The target was a bacterial DUF7660 domain-containing protein.

Target sequence (residues cited without a prefix): MNLQDQIGEIDSKERLADLVAALLDDLVRNPQEWENVSLEGFLAAMEAWIRDMDGYYKNAGQPIPDMPTWRTLADILLAARVYE

Starting antibody Fv (heavy chain H:, light chain L:, each numbered sequentially): VH: QVQLVQSGAEVKKPGASVKVSCKASGYTFIIRAINWMRQAPGQGLEWMGWIRPRHSGTTYADKFQGRVTFTLDTSISTAYMELSRLRSDDTAVYYCARKPDGGGFSAGTFAIWGQGTLVTVSS VL: DVVMTQSPLSLPVTLGQPASISCRSSQSAQQFFGNPILHWYLQKPGQSPQLLIYLVSNRDSGVPDRFSGSGSGTDFTLKISRVEAEDVGVYYCMQARRGLRTFGQGTKLEIK

Backbone model:
Amino acid sequence: MNLQDQIGEIDSKERLADLVAALLDDLVRNPQEWENVSLEGFLAAMEAWIRDMDGYYKNAGQPIPDMPTWRTLADILLAARVYE
Amino acid sequence: QVQLVQSGAEVKKPGASVKVSCKASGYTFIIRAINWMRQAPGQGLEWMGWIRPRHSGTTYADKFQGRVTFTLDTSISTAYMELSRLRSDDTAVYYCARKPDGGGFSAGTFAIWGQGTLVTVSS
Amino acid sequence: DVVMTQSPLSLPVTLGQPASISCRSSQSAQQFFGNPILHWYLQKPGQSPQLLIYLVSNRDSGVPDRFSGSGSGTDFTLKISRVEAEDVGVYYCMQARRGLRTFGQGTKLEIK
Repeated sequence: MNLQDQIGEIDSKERLADLVAALLDDLVRNPQEWENVSLEGFLAAMEAWIRDMDGYYKNAGQPIPDMPTWRTLADILLAARVYE
Repeated sequence: QVQLVQSGAEVKKPGASVKVSCKASGYTFIIRAINWMRQAPGQGLEWMGWIRPRHSGTTYADKFQGRVTFTLDTSISTAYMELSRLRSDDTAVYYCARKPDGGGFSAGTFAIWGQGTLVTVSS
Repeated sequence: DVVMTQSPLSLPVTLGQPASISCRSSQSAQQFFGNPILHWYLQKPGQSPQLLIYLVSNRDSGVPDRFSGSGSGTDFTLKISRVEAEDVGVYYCMQARRGLRTFGQGTKLEIK
């Protein structure tokens, strides 16, 4: 099951907030599953992914966003958990 | 073009230390983790750990904890791996690697590799 | 600790025939958000390893579509629909869950 099937369409602030709540619960319950458990590490990973993110969409055959959407914010948060 | 270029082959005696360099070019060095792997002759790949330049965080695989140190010189975009108290079974090709640009939401996607550095430990 | 077991370890294949490599993990590779954190690498003779497939089934840039990955939980498979001479080398699966990066032993693919 791919990520989109698992978390559904993130198309509103309410769905983004639900994702953030699920991420918080996951961090608390399963910190060992995250590469970036500290705030400093999470923010460093977030920066790195944001600078690279056009490549992610290009590699996935998707249009490169020129404006952030609720989905763009979700992608940034999900990547920041694990991006090296 | 993104490149990782490693230092040349080394021959060491048991008990010595070795320091392998990995010079990065073609991208902003400070924002990308460098992972280190090794491969003994005729053997498989083994992950040694990684370093994140932005906040200098390191993770060492349990097997190497206490013997390996990762460092950086950001002024020349170079990462270093130092392995101490060498044994004959540390003979291997050592690699540095990093994630692809635009990689997915996953750890361990090493798309860009250095050319490898052979370290031979012999009595 | 995670153990990654590949089968077979040696895979002689006739040019143009399919090939299949199995990878089994001692622990689930499934992450909470997303696909299992299971990747495939190819090391051609005399070269550094190269990423082939990430997150079970996603081909890295430039990887031909004759390569495909599948699996879930602890059991994963790399398939080559039609082996070409350039496919010779050692194939490694690798799991990166829980801060670990563990490679399988490798499968050496050779042309008969």

Nothing was measured; all structures and effects on binding are a model's predictions.

The first design changed H:His55 to Ile, and predicted binding was improved. In CDR-H2, the histidine had rested against the target's helical residues Glu40 and Gly41. The isoleucine kept the Glu40 contact, while nearby H:Arg52 gained packing against Ala45. A branched aliphatic side chain may fit this helix surface better than an imidazole. This design became the parent sequence for subsequent edits and comparisons.

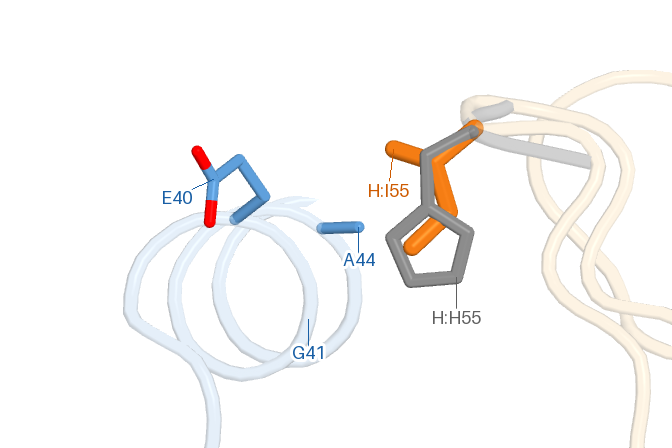
H:His55 to Ile beside Glu40, Gly41 and Ala44, with the old side chain gray, the new one orange and target residues blue. Here and below, any dashes link polar atoms that lie close in one sampled model; a bond that most other predictions lack is treated as absent in the text.

Combining H:Trp50 to Tyr, H:Arg52 to Leu and H:Asp101 to Arg left predicted binding essentially unchanged. The tyrosine hydrogen-bonded to Glu35, which the tryptophan had only grazed, and H:Arg101 lay against Asp52, removing a close approach of negative charges. However, the leucine gave up the hydrogen bonds of H:Arg52 to Asn36 and the Tyr83 backbone, and its packing with Ala45 and Glu84. Gains and losses may have cancelled, and the edits were not retained.

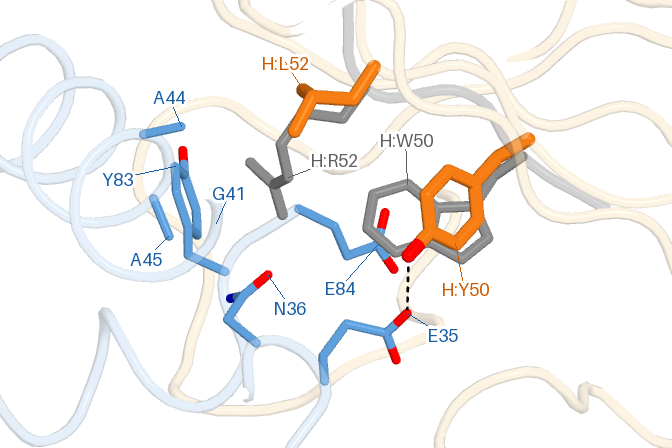
H:Arg52 to Leu and H:Trp50 to Tyr, with target residues including Glu35, Asn36, Tyr83 and Glu84.

With H:Asn35 to Lys, the Fv was predicted to bind better. This CDR-H1 asparagine had hydrogen-bonded to Glu84; the lysine packed against that residue and formed a salt bridge, and H:Trp50 also came into contact with it. A positive charge probably suits this acidic end of the target chain better than a neutral amide. The edit joined the parent sequence.

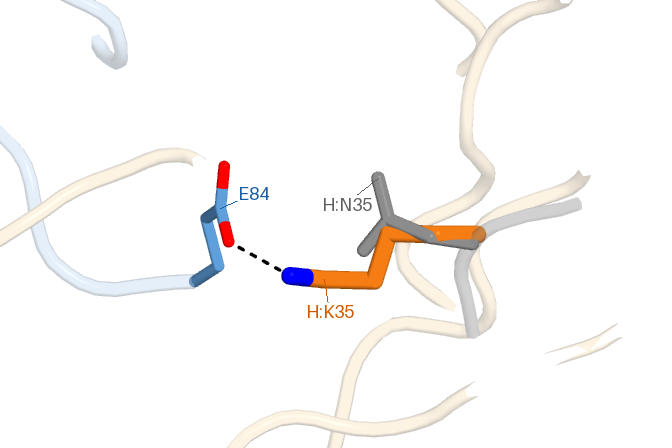
H:Asn35 to Lys, shown with Glu84.

The next design carried H:Lys99 to Met, H:Gly102 to Thr and L:Phe33 to Glu, and predicted binding was reduced. The CDR-L1 phenylalanine had nestled among Leu3, Leu19, Leu23, Leu78 and Arg81, a largely hydrophobic site ill suited to a carboxylate; the glutamate merely brushed Gln4. In CDR-H3, packing with Tyr83 and Glu84 faded at H:99, and backbone hydrogen bonds to Asp52 and Asn59 disappeared at H:102. The Fv also shifted on the target. Any of the edits could have been responsible, and none was kept.

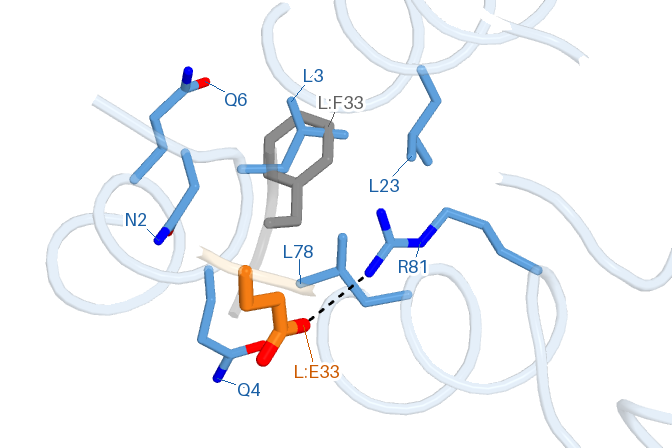
L:Phe33 to Glu, with target residues including Leu3, Gln4, Leu23, Leu78 and Arg81.

A design with H:Gly102 to Met, H:Thr109 to Arg and L:Arg98 to Ser was predicted to bind worse. The methionine touched Gly55 but lacked the glycine's backbone hydrogen bonds, and the new arginine made only marginal contact with Tyr83 and Glu84. In CDR-L3, the serine replaced a salt bridge to Glu33 with a hydrogen bond. New contacts elsewhere, including a hydrogen bond from L:Tyr54 to Asn59, apparently did not compensate, and the parent sequence stood.

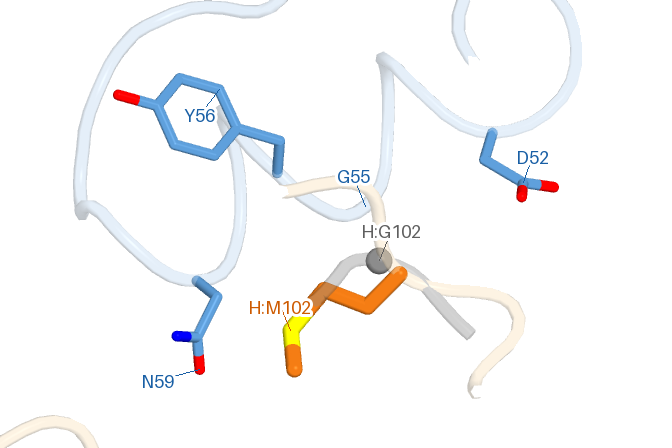
H:Gly102 to Met near Asp52, Gly55, Tyr56 and Asn59.

Changing L:Arg101 to His greatly reduced predicted binding. This CDR-L3 arginine had formed salt bridges with Glu35 and Glu84, whereas the histidine offered only a hydrogen bond to Glu84. Shorter and mostly uncharged, histidine was probably a poor partner for these carboxylates. The arginine was retained.

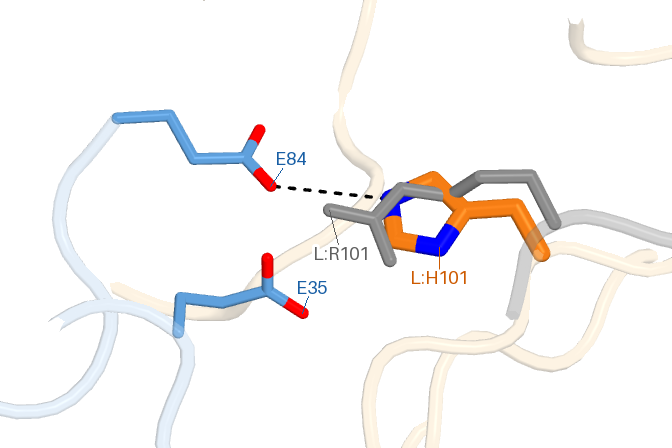
L:Arg101 to His, shown with Glu35 and Glu84.

After the edit H:Phe105 to Gly, predicted binding was reduced. The CDR-H3 ring had occupied a patch formed by Leu3, Trp49, Tyr56, Asp75, Leu78 and Ala79, and the glycine made no persistent contact. Uncovering this largely nonpolar surface was the likely cost, and the edit was dropped.

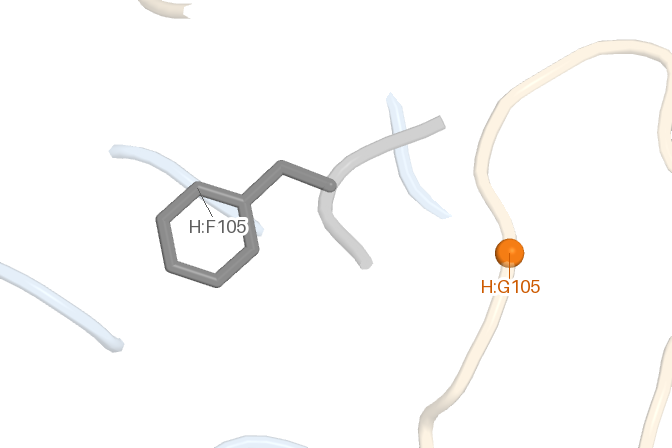
H:Phe105 to Gly, with the old binder overlaid on the new pose and no target residue near enough to draw.

Together, H:Gly108 to His, L:Phe32 to Tyr and L:Arg98 to Gly improved predicted binding. The histidine preserved a backbone hydrogen bond to Glu84, added one to the Val82 backbone and packed against Glu35 and Glu84. Where L:Phe32 had made a backbone hydrogen bond to Gln6, the tyrosine sat among Trp49, Tyr56 and Tyr83 and hydrogen-bonded to Trp49, a setting suited to a polar aromatic ring. L:Gly98 surrendered the salt bridge to Glu33, and the Fv moved into a different pose, in which H:Ala33 no longer contacted Glu84. The gain could not be assigned to any single edit, and all three entered the parent sequence.

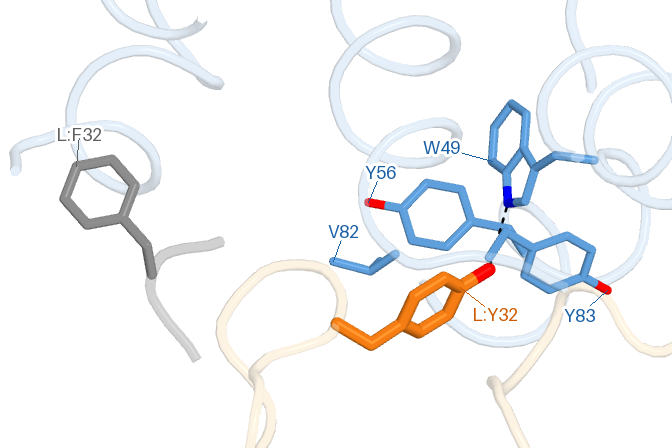
L:Phe32 to Tyr near Trp49, Tyr56, Val82 and Tyr83, with the old binder overlaid on the new pose.

The design bearing H:Arg54 to Lys, H:His108 to Lys and L:Gln30 to Leu was predicted to bind much worse. H:Lys54 maintained the salt bridge to Glu47, and H:Lys108 gained one to Glu35 but stopped packing against Glu84. The leucine lost the glutamine's hydrogen bond to the Glu33 backbone and its contact with Val82. Meanwhile, H:Arg52 lost its hydrogen bonds to the Tyr83 and Glu84 backbone. A looser hold on the target's last residues may have outweighed the added charge pair. The edits were discarded.

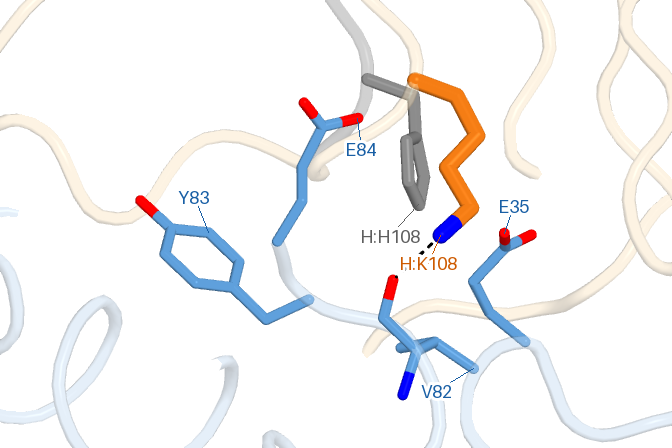
H:His108 to Lys beside Glu35, Val82, Tyr83 and Glu84.

With H:Gly104 to Tyr, predicted binding was sharply reduced. The glycine's backbone hydrogen bond to Tyr83 vanished, as did that of H:Gly103 and the salt bridge from H:Lys99 to Glu84. The new ring only skimmed Gly55, Tyr56 and Asn59. This part of CDR-H3 may need glycine's small size or backbone freedom to approach Tyr83, and the glycine stayed.

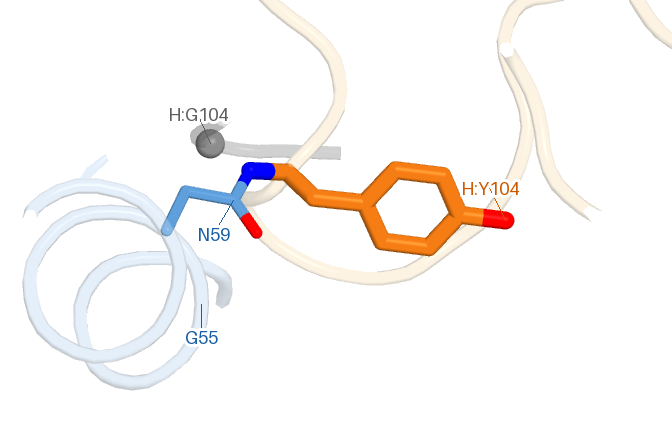
H:Gly104 to Tyr near Gly55 and Asn59, with the old binder overlaid on the new pose.

Introducing H:Lys99 to Arg, H:Gly103 to Glu and H:Phe105 to Met gave a design predicted to bind worse. The arginine reproduced the lysine's contacts with Asp52, Tyr83 and Glu84. The glutamate exchanged a backbone hydrogen bond to Tyr83 for bonds to Tyr56 and Asn59, and the methionine touched Tyr56 as well as Asn59. Elsewhere, packing was lost between H:Ala107 and Tyr83 and between L:Tyr32 and Trp49. Weaker engagement of Tyr83 was a possible cause, though no edit was isolated, and none was carried forward.

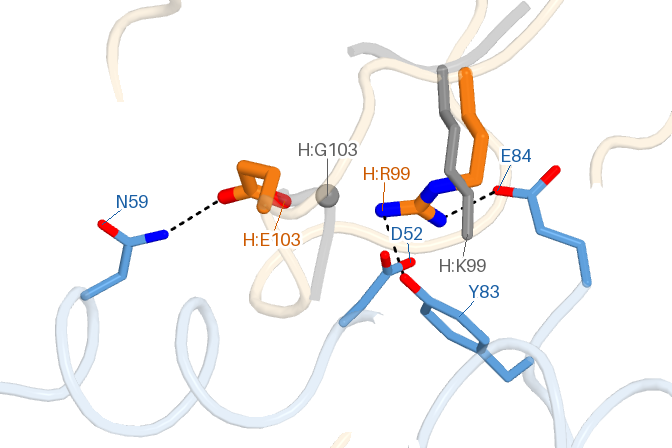
H:Lys99 to Arg and H:Gly103 to Glu, shown with Asp52, Asn59, Tyr83 and Glu84.

For L:Gly98 to Pro, predicted binding was about unchanged. The proline fitted against Gln32, Glu33, Trp34 and Glu35, which the glycine had hardly reached, but H:Lys99 lost its salt bridge to Glu84. The extra packing brought no evident net benefit, and the parent sequence was kept.

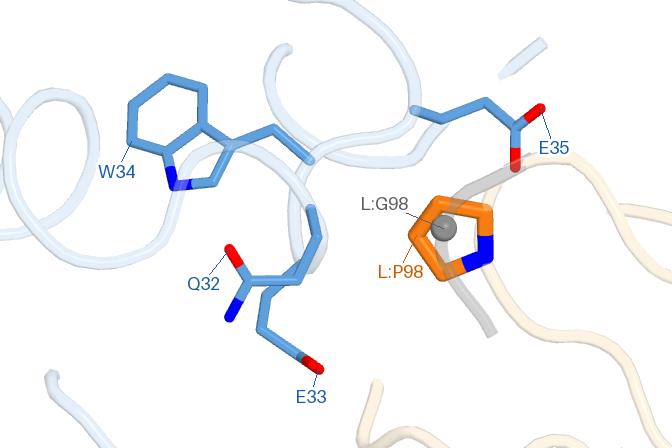
L:Gly98 to Pro alongside Gln32, Glu33, Trp34 and Glu35.

At the same position, L:Gly98 to Leu strongly reduced predicted binding. Like the glycine, the leucine made only glancing contact with Gln32 through Glu35. The salt bridge from H:Lys99 to Glu84 was lost, but that had also happened with proline, so the contacts did not explain the result. The edit was not adopted.

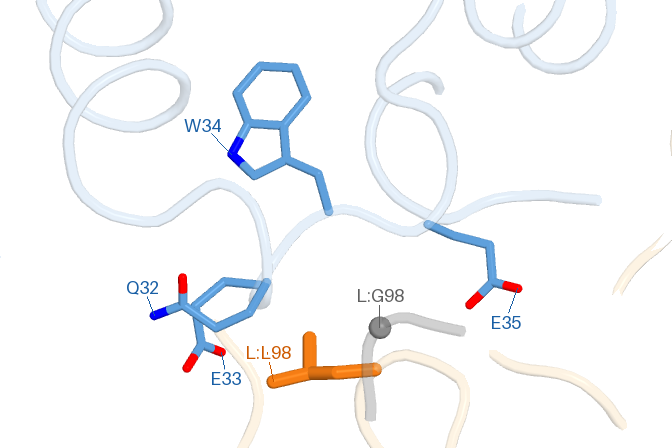
L:Gly98 to Leu alongside Gln32, Glu33, Trp34 and Glu35.

Editing L:Gly34 to Ser left predicted binding effectively unchanged. A faint contact with Gln4 gave way to an equally faint one with Asn2, suggesting that this peripheral CDR-L1 position had room for a small side chain. The parent sequence kept its glycine.

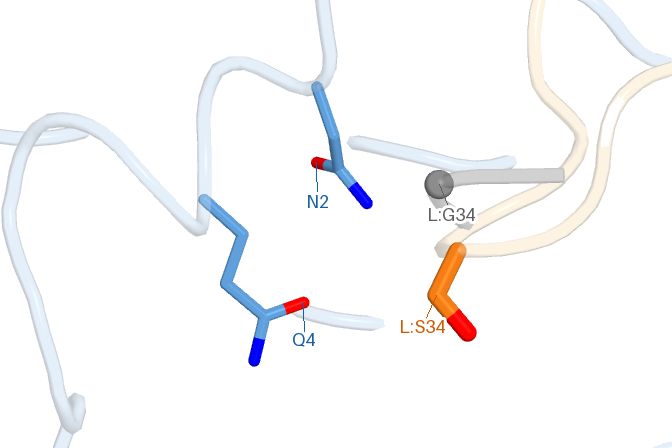
L:Gly34 to Ser near Asn2 and Gln4.

The design with L:Gly98 to Asn was predicted to bind far worse and was set aside. The asparagine leaned on Gln32, while H:Arg52 lost its contact with Ala44 and its hydrogen bond to the Glu84 backbone. Since glycine and proline were tolerated but leucine and asparagine were not, a projecting side chain here may unsettle CDR-L3 in this pose.

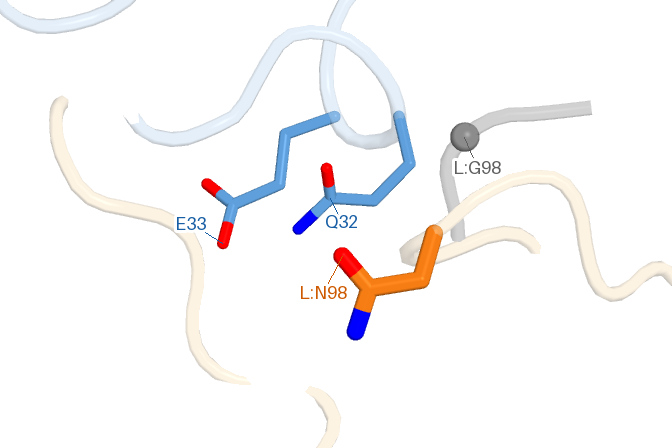
L:Gly98 to Asn near Gln32 and Glu33, with the old binder overlaid on the new pose.

The best design overall combined H:Asn35 to Lys, H:His55 to Ile, H:Gly108 to His, L:Phe32 to Tyr and L:Arg98 to Gly. It was predicted to bind far better than the starting Fv, with a confidently modelled interface.

Its sequence: VH: QVQLVQSGAEVKKPGASVKVSCKASGYTFIIRAIKWMRQAPGQGLEWMGWIRPRISGTTYADKFQGRVTFTLDTSISTAYMELSRLRSDDTAVYYCARKPDGGGFSAHTFAIWGQGTLVTVSS VL: DVVMTQSPLSLPVTLGQPASISCRSSQSAQQYFGNPILHWYLQKPGQSPQLLIYLVSNRDSGVPDRFSGSGSGTDFTLKISRVEAEDVGVYYCMQARGGLRTFGQGTKLEIK

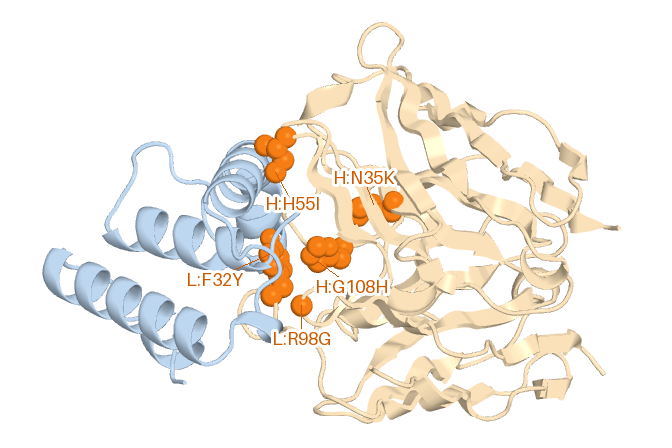
The final complex, with the target pale blue, the binder pale orange and side chains differing from the start as orange spheres.

Overall, the predictions favored positive side chains facing the target's acidic residues, most clearly H:Lys35 at Glu84 and L:Arg101 at Glu35, with H:Lys99 also bridging Asp52 and Glu84. The terminal stretch from Val82 to Glu84 was held by hydrogen bonds from H:Arg52, H:His108 and the backbone of H:Gly103 and H:Gly104. Aromatic rings were favored over the patch around Trp49 and Tyr56, supplied by H:Phe105 in the earlier pose and by L:Tyr32 and L:Phe33 in the final one, and isoleucine was preferred to histidine at H:55. The predictions argued against weakening the charge at L:101, leaving the aromatic patch uncovered, adding bulk at H:104, or placing leucine or asparagine at L:98, where glycine or proline fitted best.